Q: The target is the serine/threonine-protein kinase RsbW from Nesterenkonia: MTADGGSRVTLTGAAELDFVDRVLAALDELFEAAGDLTEEDRTFFSLAVSEIITNIVTHSTCVGDAGVTVTADLTVDDGALSARFQDDAVPVTIDLRGAALPEELAESGRGLAIAKMALDQLSHEVNNGHIWTLVRRRR
The starting binder is a nanobody: QLQLVESGGGLVQAGGSMRLSCAASGFPENDPMGWHRQAPGKQRELVAKIFSGYILYDDSVKGRFTISRDNTKNTVYLQMNSLKVEDTAVYYCAADLAEDADINPYWGQGTQVTVSS

The two are predicted to dock like this:
Amino acid sequence: MTADGGSRVTLTGAAELDFVDRVLAALDELFEAAGDLTEEDRTFFSLAVSEIITNIVTHSTCVGDAGVTVTADLTVDDGALSARFQDDAVPVTIDLRGAALPEELAESGRGLAIAKMALDQLSHEVNNGHIWTLVRRRR
Amino acid sequence: QLQLVESGGGLVQAGGSMRLSCAASGFPENDPMGWHRQAPGKQRELVAKIFSGYILYDDSVKGRFTISRDNTKNTVYLQMNSLKVEDTAVYYCAADLAEDADINPYWGQGTQVTVSS
């Protein structure tokens, strides 16, 4: 039995709202396959994934950067829930705190803060695009 | 300069109550904040987090501990009731800077909580 310790799925698609739905659906399938996750872990990790992938898609749409591709790599194992998102968008540096920022950018900072609430690790790096790494230890 | 100062720790008997405070200086309002603890020989573990109406508790403290925030004083509180010997630890205040895309919390110095039987 090779699936007892974890399962994994990889998706690639255009940075559009359909892709967000596909990622969340794939995550639900991983949760069902694992079968032993707490409701809290499912809920908080789904929230974090939703916030980060929506930020990626919304940023691409908002700045009009057509043709952005996102790869989502989702993993559930005995110790952790993990996600990795890689896109090929043009990097943008923004202040994610809400003070004195346009409402649209303030919404982005709120989503990031919500993800930080739900995760044990969140890191972001710029490498010909963006790489986001999300980890929640199982409780 | 960014600073987190914990207070309120000390010695308490099992079944008792204690309230911790964390005063934040130089932090923007509405950054995620919380409490972690580290018992001897163990890794630092989450106790509670608070951000903009969202509250998260570790299962071991649900129903006994309450986190709250006073934004006018930029202070976070942890009310600890029905204390157990297992709650003995150094309690650390933590804050995440919203401008940082990574989880990289700023930590206070910690305050010792000792629960005696």
């Amino acid at each position: 039995m090779t699936a007892d310790g974890g399962s994994r799925v990889t998706l690639t698609g255009a940075a559009e709202l359909d892709f967000v739905d596909r990622v969340l659906a794939a995550l639900d399938e991983l949760f069902e396959a694992a079968g032993d996750l707490t409701e809290e872990d499912r809920t908080f990790f789904s929230l974090a994934v939703s916030e980060i992938i929506t930020n990626i898609v919304t940023h691409s749409t908002c700045v009009g950067d057509a043709g952005v591709t996102v790869t989502a790599d989702l993993t559930v194992d005995d110790g952790a829930l993990s996600a990795r998102f890689q896109d090929d968008a043009v990097p943008v540096t923004i202040d994610l705190r809400g003070a004195a920022l346009p409402e649209e950018l303030a919404e982005s900072g709120r989503g990031l803060a919500i993800a930080k609430m739900a995760l044990d690790q969140l890191s972001h790096e710029v490498n010909n695009g963006h790489i986001w790494t999300l980890v929640r230890r199982r409780r | 300069q960014l600073q987190l100062v914990e207070s309120g720790g000390g010695l308490v008997q099992a079944g008792g109550s204690m309230r911790l405070s964390c005063a934040a200086s130089g932090f923007p309002e509405n950054d995620p904040m919380g409490w972690h603890r580290q018992a001897p020989g163990k890794q630092r573990e989450l106790v509670a987090k608070i951000f903009s109406g969202y509250i998260l508790y570790d299962d071991s403290v649900k129903g006994r501990f309450t986190i709250s925030r006073d934004n006018t004083k930029n202070t976070v509180y942890l009310q600890m009731n029905s204390l157990k010997v297992e709650d003995t630890a150094v309690y650390y205040c933590a804050a995440d800077l919203a401008e940082d895309a990574d989880i990289n919390p700023y930590w206070g110095q910690g305050t010792q909580v000792t629960v005696s039987s």
Which part of the target are we looking at?

A: A surface of helices, strands and loops that mixes hydrophobic, polar and charged side chains. Numbering runs sequentially along each chain, not by an antibody scheme. All structures and binding effects here are computed rather than measured, and may be mistaken.

Q: If we make the Y57->H swap in CDR2, is the binder expected to hold the target any differently?

A: Not really; predicted binding is about the same, so the starting design remains our reference, the best so far. Neither version can be placed reliably on the target, leaving no contacts to compare.

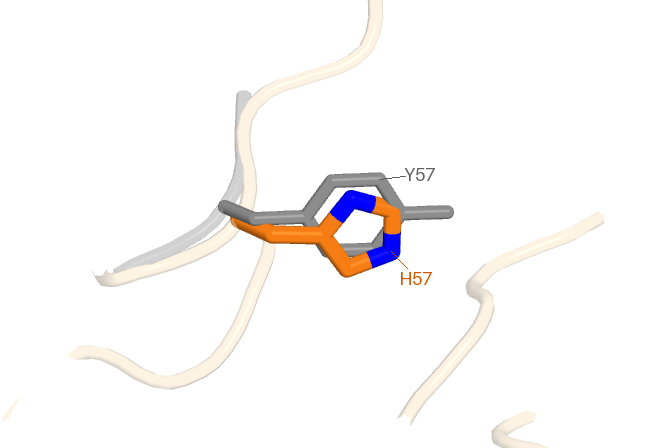
Y57->H, with the old side chain gray and the new one orange; target residues, blue in these close-ups, are too distant to appear here. Dashes in these pictures mark polar contacts in a single prediction; some don't hold up in repeat predictions, and the text doesn't count them.

Q: Should D102->Y, in CDR3, go into affinity maturation?

A: No; it is predicted to undermine binding, and the reference keeps D102. An aromatic ring replaces a small acid, but with both poses uncertain, contacts cannot explain the loss.

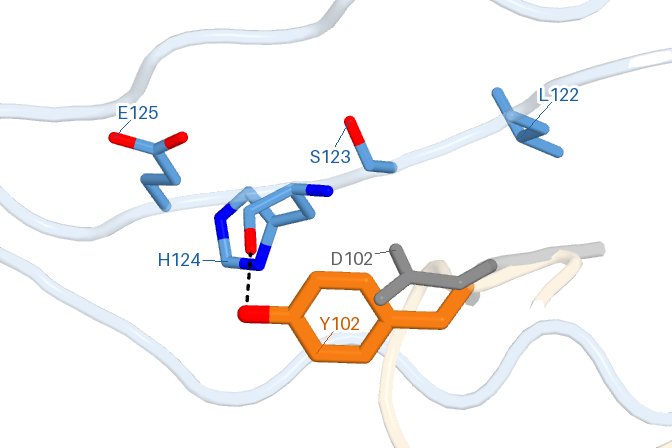
D102->Y, shown with target L122, S123, H124 and E125.

Q: Does D100->W, also in CDR3, make this a better binder?

A: No, a worse one in the prediction, so D100 stays. This mutant also trades charge for bulk, and again there is no dependable pose from which to read a cause.

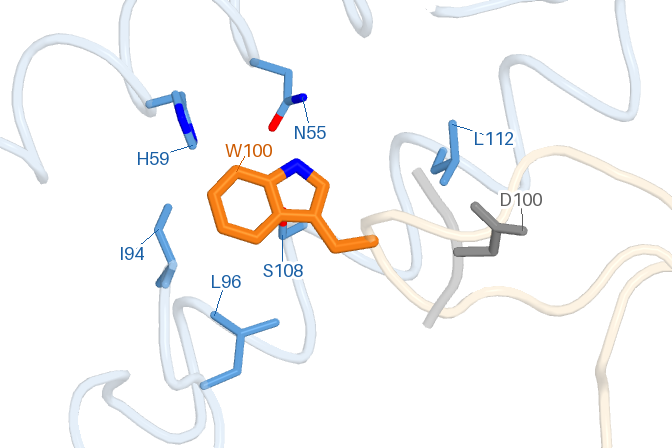
D100->W, with the old binder overlaid on the new pose, shown with target N55, H59, I94, L96, S108 and L112.

Q: Does S52->D, in CDR2, make the binder stick better?

A: Yes, it improves predicted binding, and this mutant becomes the reference. With serine the binder has no settled placement; now it has one, in which D52 forms a salt bridge with R110 on a target helix. Pairing the new negative charge with that arginine plausibly helps anchor the loop.

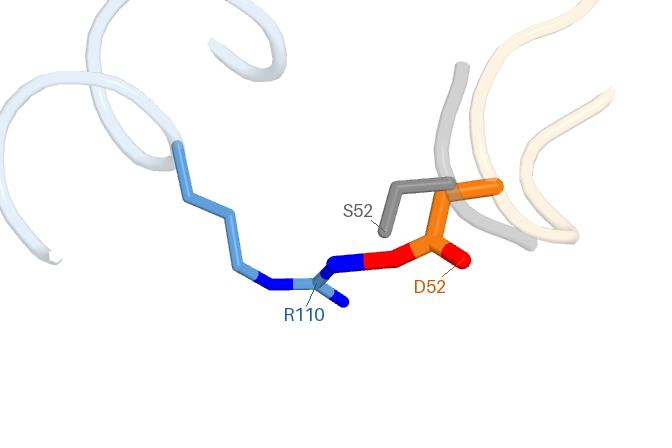
S52->D, shown with target R110.

Q: If we swap in G53->E next door, does the hold change?

A: Yes, the binder is predicted to hold on better, and the swap joins S52->D in the reference. Glycine makes no lasting contact with the target, whereas glutamate reaches R110 and forms its own salt bridge. Arginine's broad charged group can engage neighbouring carboxylates, which may be why another acid helps.

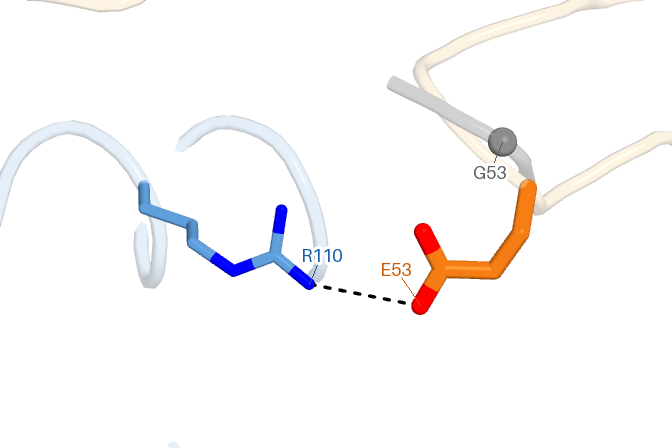
G53->E, shown with target R110.

Q: Should I103->E, in CDR3, be taken into maturation?

A: No; it seems to weaken modelled binding, so I103 stays. Isoleucine nestles against target K116, L119, Q121 and L122, and its backbone hydrogen-bonds to that of L122. Glutamate only grazes K116.

The neighbours shift too. Binder D102 loses its backbone hydrogen bond to target K116 and its contact with S123, binder A101 moves from target H124 to L112, and binder A98 settles against target A113. The likely lesson is that this spot needs a hydrophobic side chain, despite the lysine nearby.

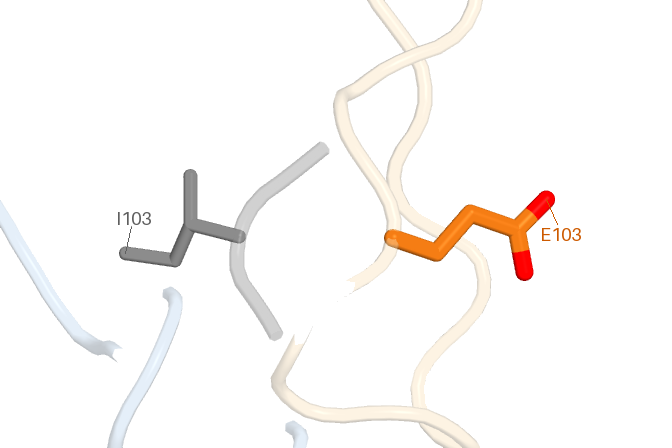
I103->E, with the old binder overlaid on the new pose and no target residue near enough to draw.

Q: Does F51->Y, in CDR2, give a better binder?

A: No, it is predicted to be much the same, and F51 stays. Either ring lies against target R110, A113, I114 and M117, so the added hydroxyl appears to be tolerated without contributing.

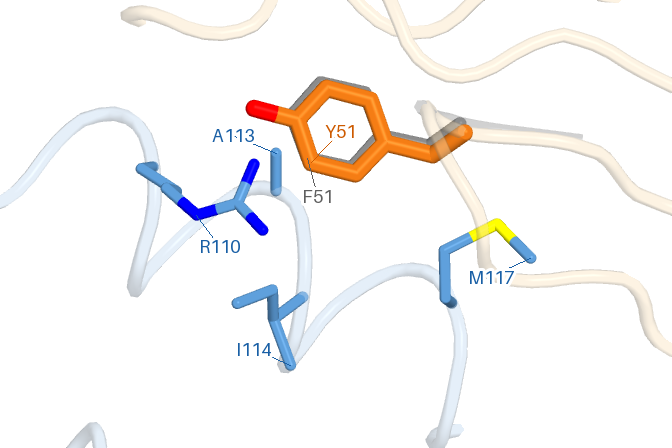
F51->Y, shown with target R110, A113, I114 and M117.

Q: Back at position 52, does D52->Y help the binder stick?

A: No, it makes predicted binding worse, and the reference keeps D52. The salt bridge to target R110 disappears, and tyrosine finds no stable partner. Binder Y54 also loses contact with target L47, as does binder A101 with target H124. Since aspartate outranks both serine and tyrosine, its charge probably matters.

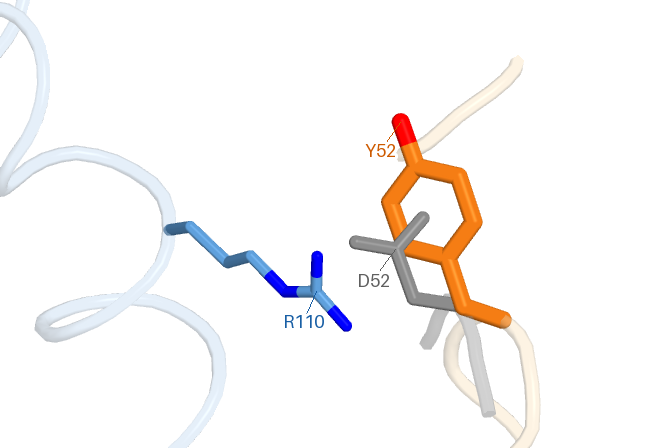
D52->Y, shown with target R110.

Q: With L56->D swapped into CDR2, does the binder hold on any differently?

A: Yes, it is predicted to hold on far better, making this mutant the new reference. Leucine rests against target F44. Aspartate keeps that contact and adds salt bridges to target R136 and R139. Binder Y54 also comes to lie against F44, while binder A101 leaves target H124.

The new charge pairing probably drives the gain. Judged by its F44 contact alone, this would look like a position for a hydrophobic residue, but the arginines are within reach too.

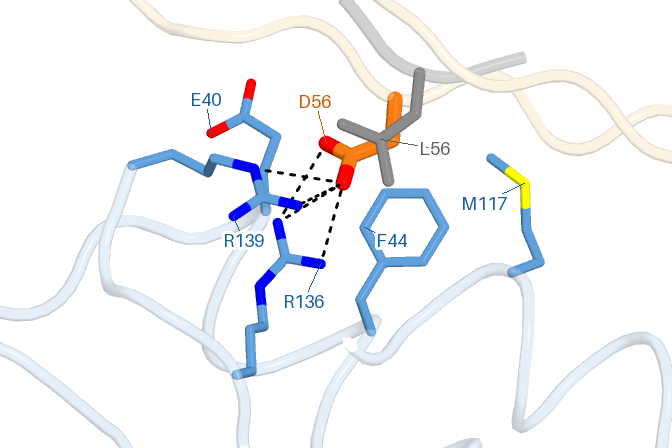
L56->D, shown with target E40, F44, M117, R136 and R139.

Q: Does L97->K, in CDR3, belong in the maturation round?

A: It is optional; computed binding seems unaffected, and L97 stays. Both residues hydrogen-bond to target K116 through their backbone, which may explain why the side chain matters little. Binder A101 regains contact with target H124, to no clear benefit.

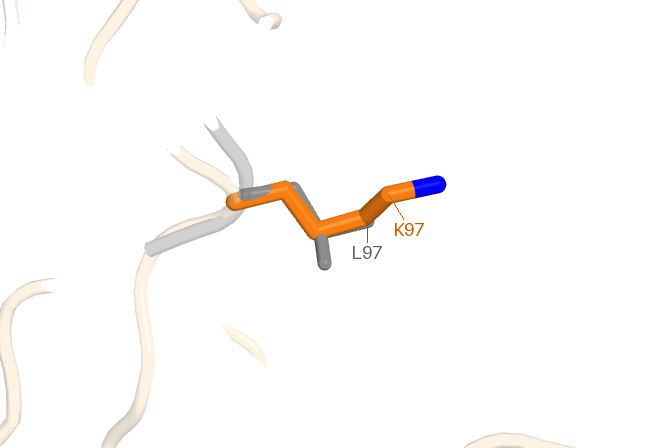
L97->K, with no target residue near enough to draw.

Q: Does I55->L, in CDR2, improve the binder?

A: No, the prediction is essentially unchanged, so the reference keeps I55. Both isomers merely brush target F44 and M117, and moving the side chain's branch point apparently adds no useful packing.

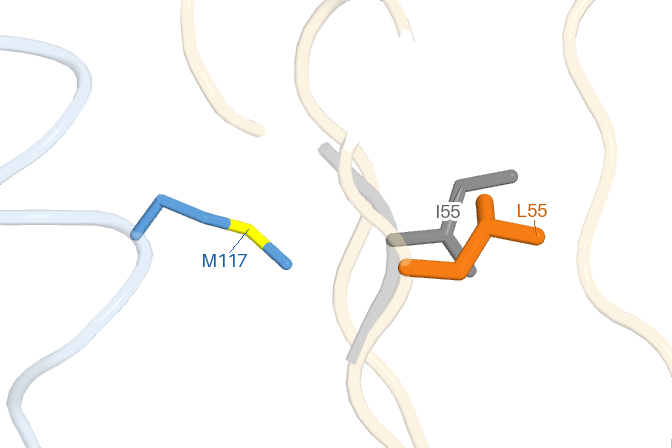
I55->L, shown with target M117.

Q: Would F51->W make the binder stick better?

A: No, predicted binding stays roughly where it was, and F51 remains. Tryptophan covers the same target residues: R110, A113, I114 and M117. Phenylalanine, tyrosine and tryptophan all fare alike, suggesting that this patch accepts different aromatic rings without rewarding extra size.

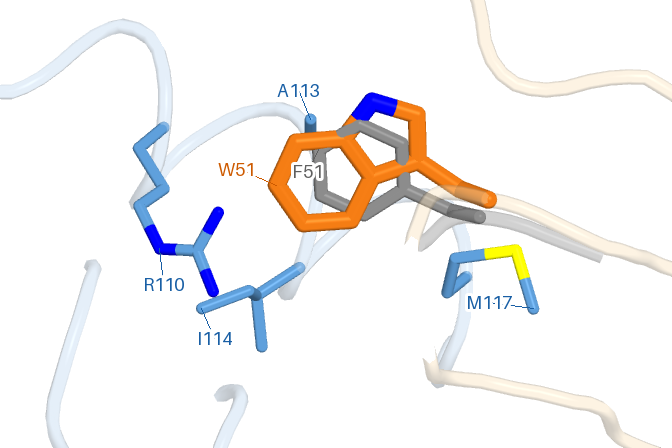
F51->W, shown with target R110, A113, I114 and M117.

Q: If we swap A98->W into CDR3, is the hold any different?

A: Not really; the modelled hold is about as before, and A98 stays. Alanine skims target L112 and K116, while tryptophan leans on target L96 and G109. The contacts do not explain why that new packing brings no gain.

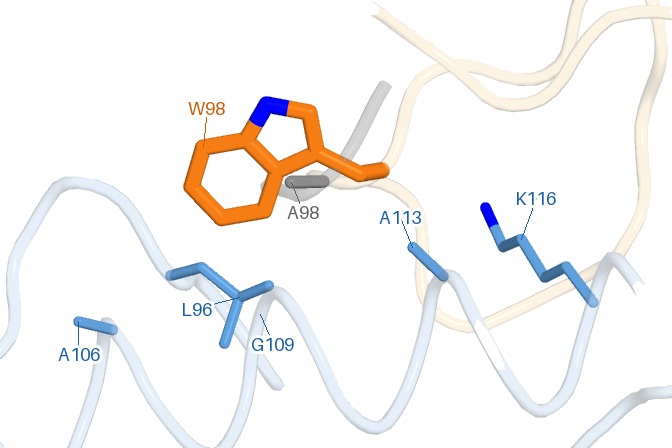
A98->W, shown with target L96, A106, G109, A113 and K116.

Q: Should I50->W, in CDR2, go forward into maturation?

A: No; it is predicted to undermine binding severely, so I50 stays. Either side chain makes only glancing contact with target M117, but the surroundings rearrange. Binder P32 shifts from target A113 to M117, and binder F51 leaves target R110 and picks up F44. Binder K49 loses its hydrogen bond to the backbone of target K116 and ends up near target R139, another positive charge.

The bulky ring probably displaces its neighbours. A residue can matter a great deal while hardly meeting the target itself.

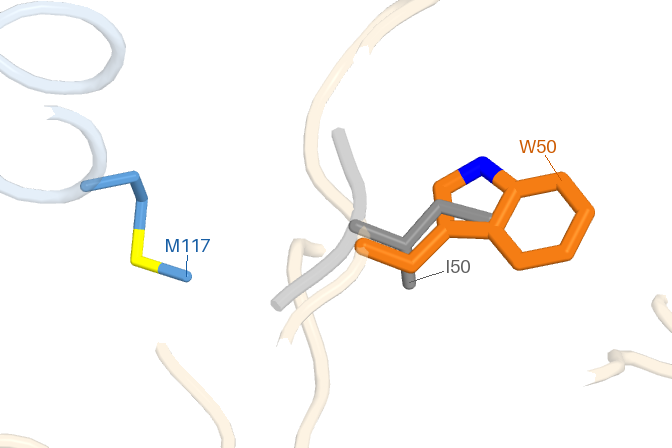
I50->W, shown with target M117.

Q: Does D58->S, in CDR2, make for a better binder?

A: No, it is expected to bind about equally, and D58 stays. Both residues sit at the edge of contact with target R139. The mutant loses the salt bridge between binder framework residue K62 and target E40, which suggests that this pairing contributes little.

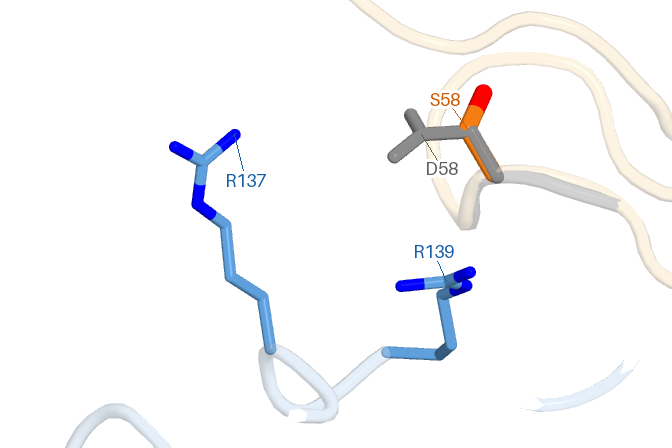
D58->S, shown with target R137 and R139.

Q: Which design ranks highest overall?

A: The one carrying S52->D, G53->E and L56->D: QLQLVESGGGLVQAGGSMRLSCAASGFPENDPMGWHRQAPGKQRELVAKIFDEYIDYDDSVKGRFTISRDNTKNTVYLQMNSLKVEDTAVYYCAADLAEDADINPYWGQGTQVTVSS
It is predicted to bind far better than the start, and its interface is modelled with confidence.

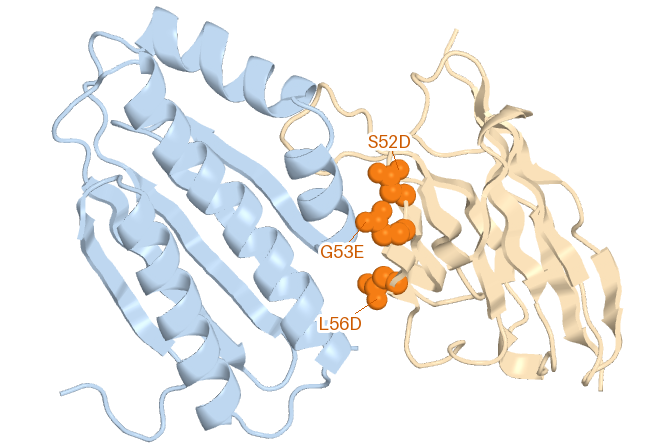
The whole final complex, with the target pale blue, the binder pale orange and the side chains from S52->D, G53->E and L56->D as orange spheres.

Q: What does this target want from a binder?

A: The predictions favor acids in CDR2 that reach the target's arginines: D52 and E53 for R110, and especially D56 for R136 and R139. Alongside them, aromatic rings cover the hydrophobic helical surface. Binder position 51 accepts any of the rings tried, and binder Y54, never varied, lies against target F44, L47, I114 and M117.

In CDR3, they favor hydrophobic I103 beside the target strand at L122, and keeping aspartate at positions 100 and 102. Both aspartates, like binder L97, hydrogen-bond through their backbones to target K116, and D102 also hydrogen-bonds to target H124.

They argue against an acid at binder position 103, tyrosine at 52 or 102, and tryptophan at 100 or, above all, 50. In this series, predicted binding improves where an added charge meets a partner, and extra bulk brings no clear gain.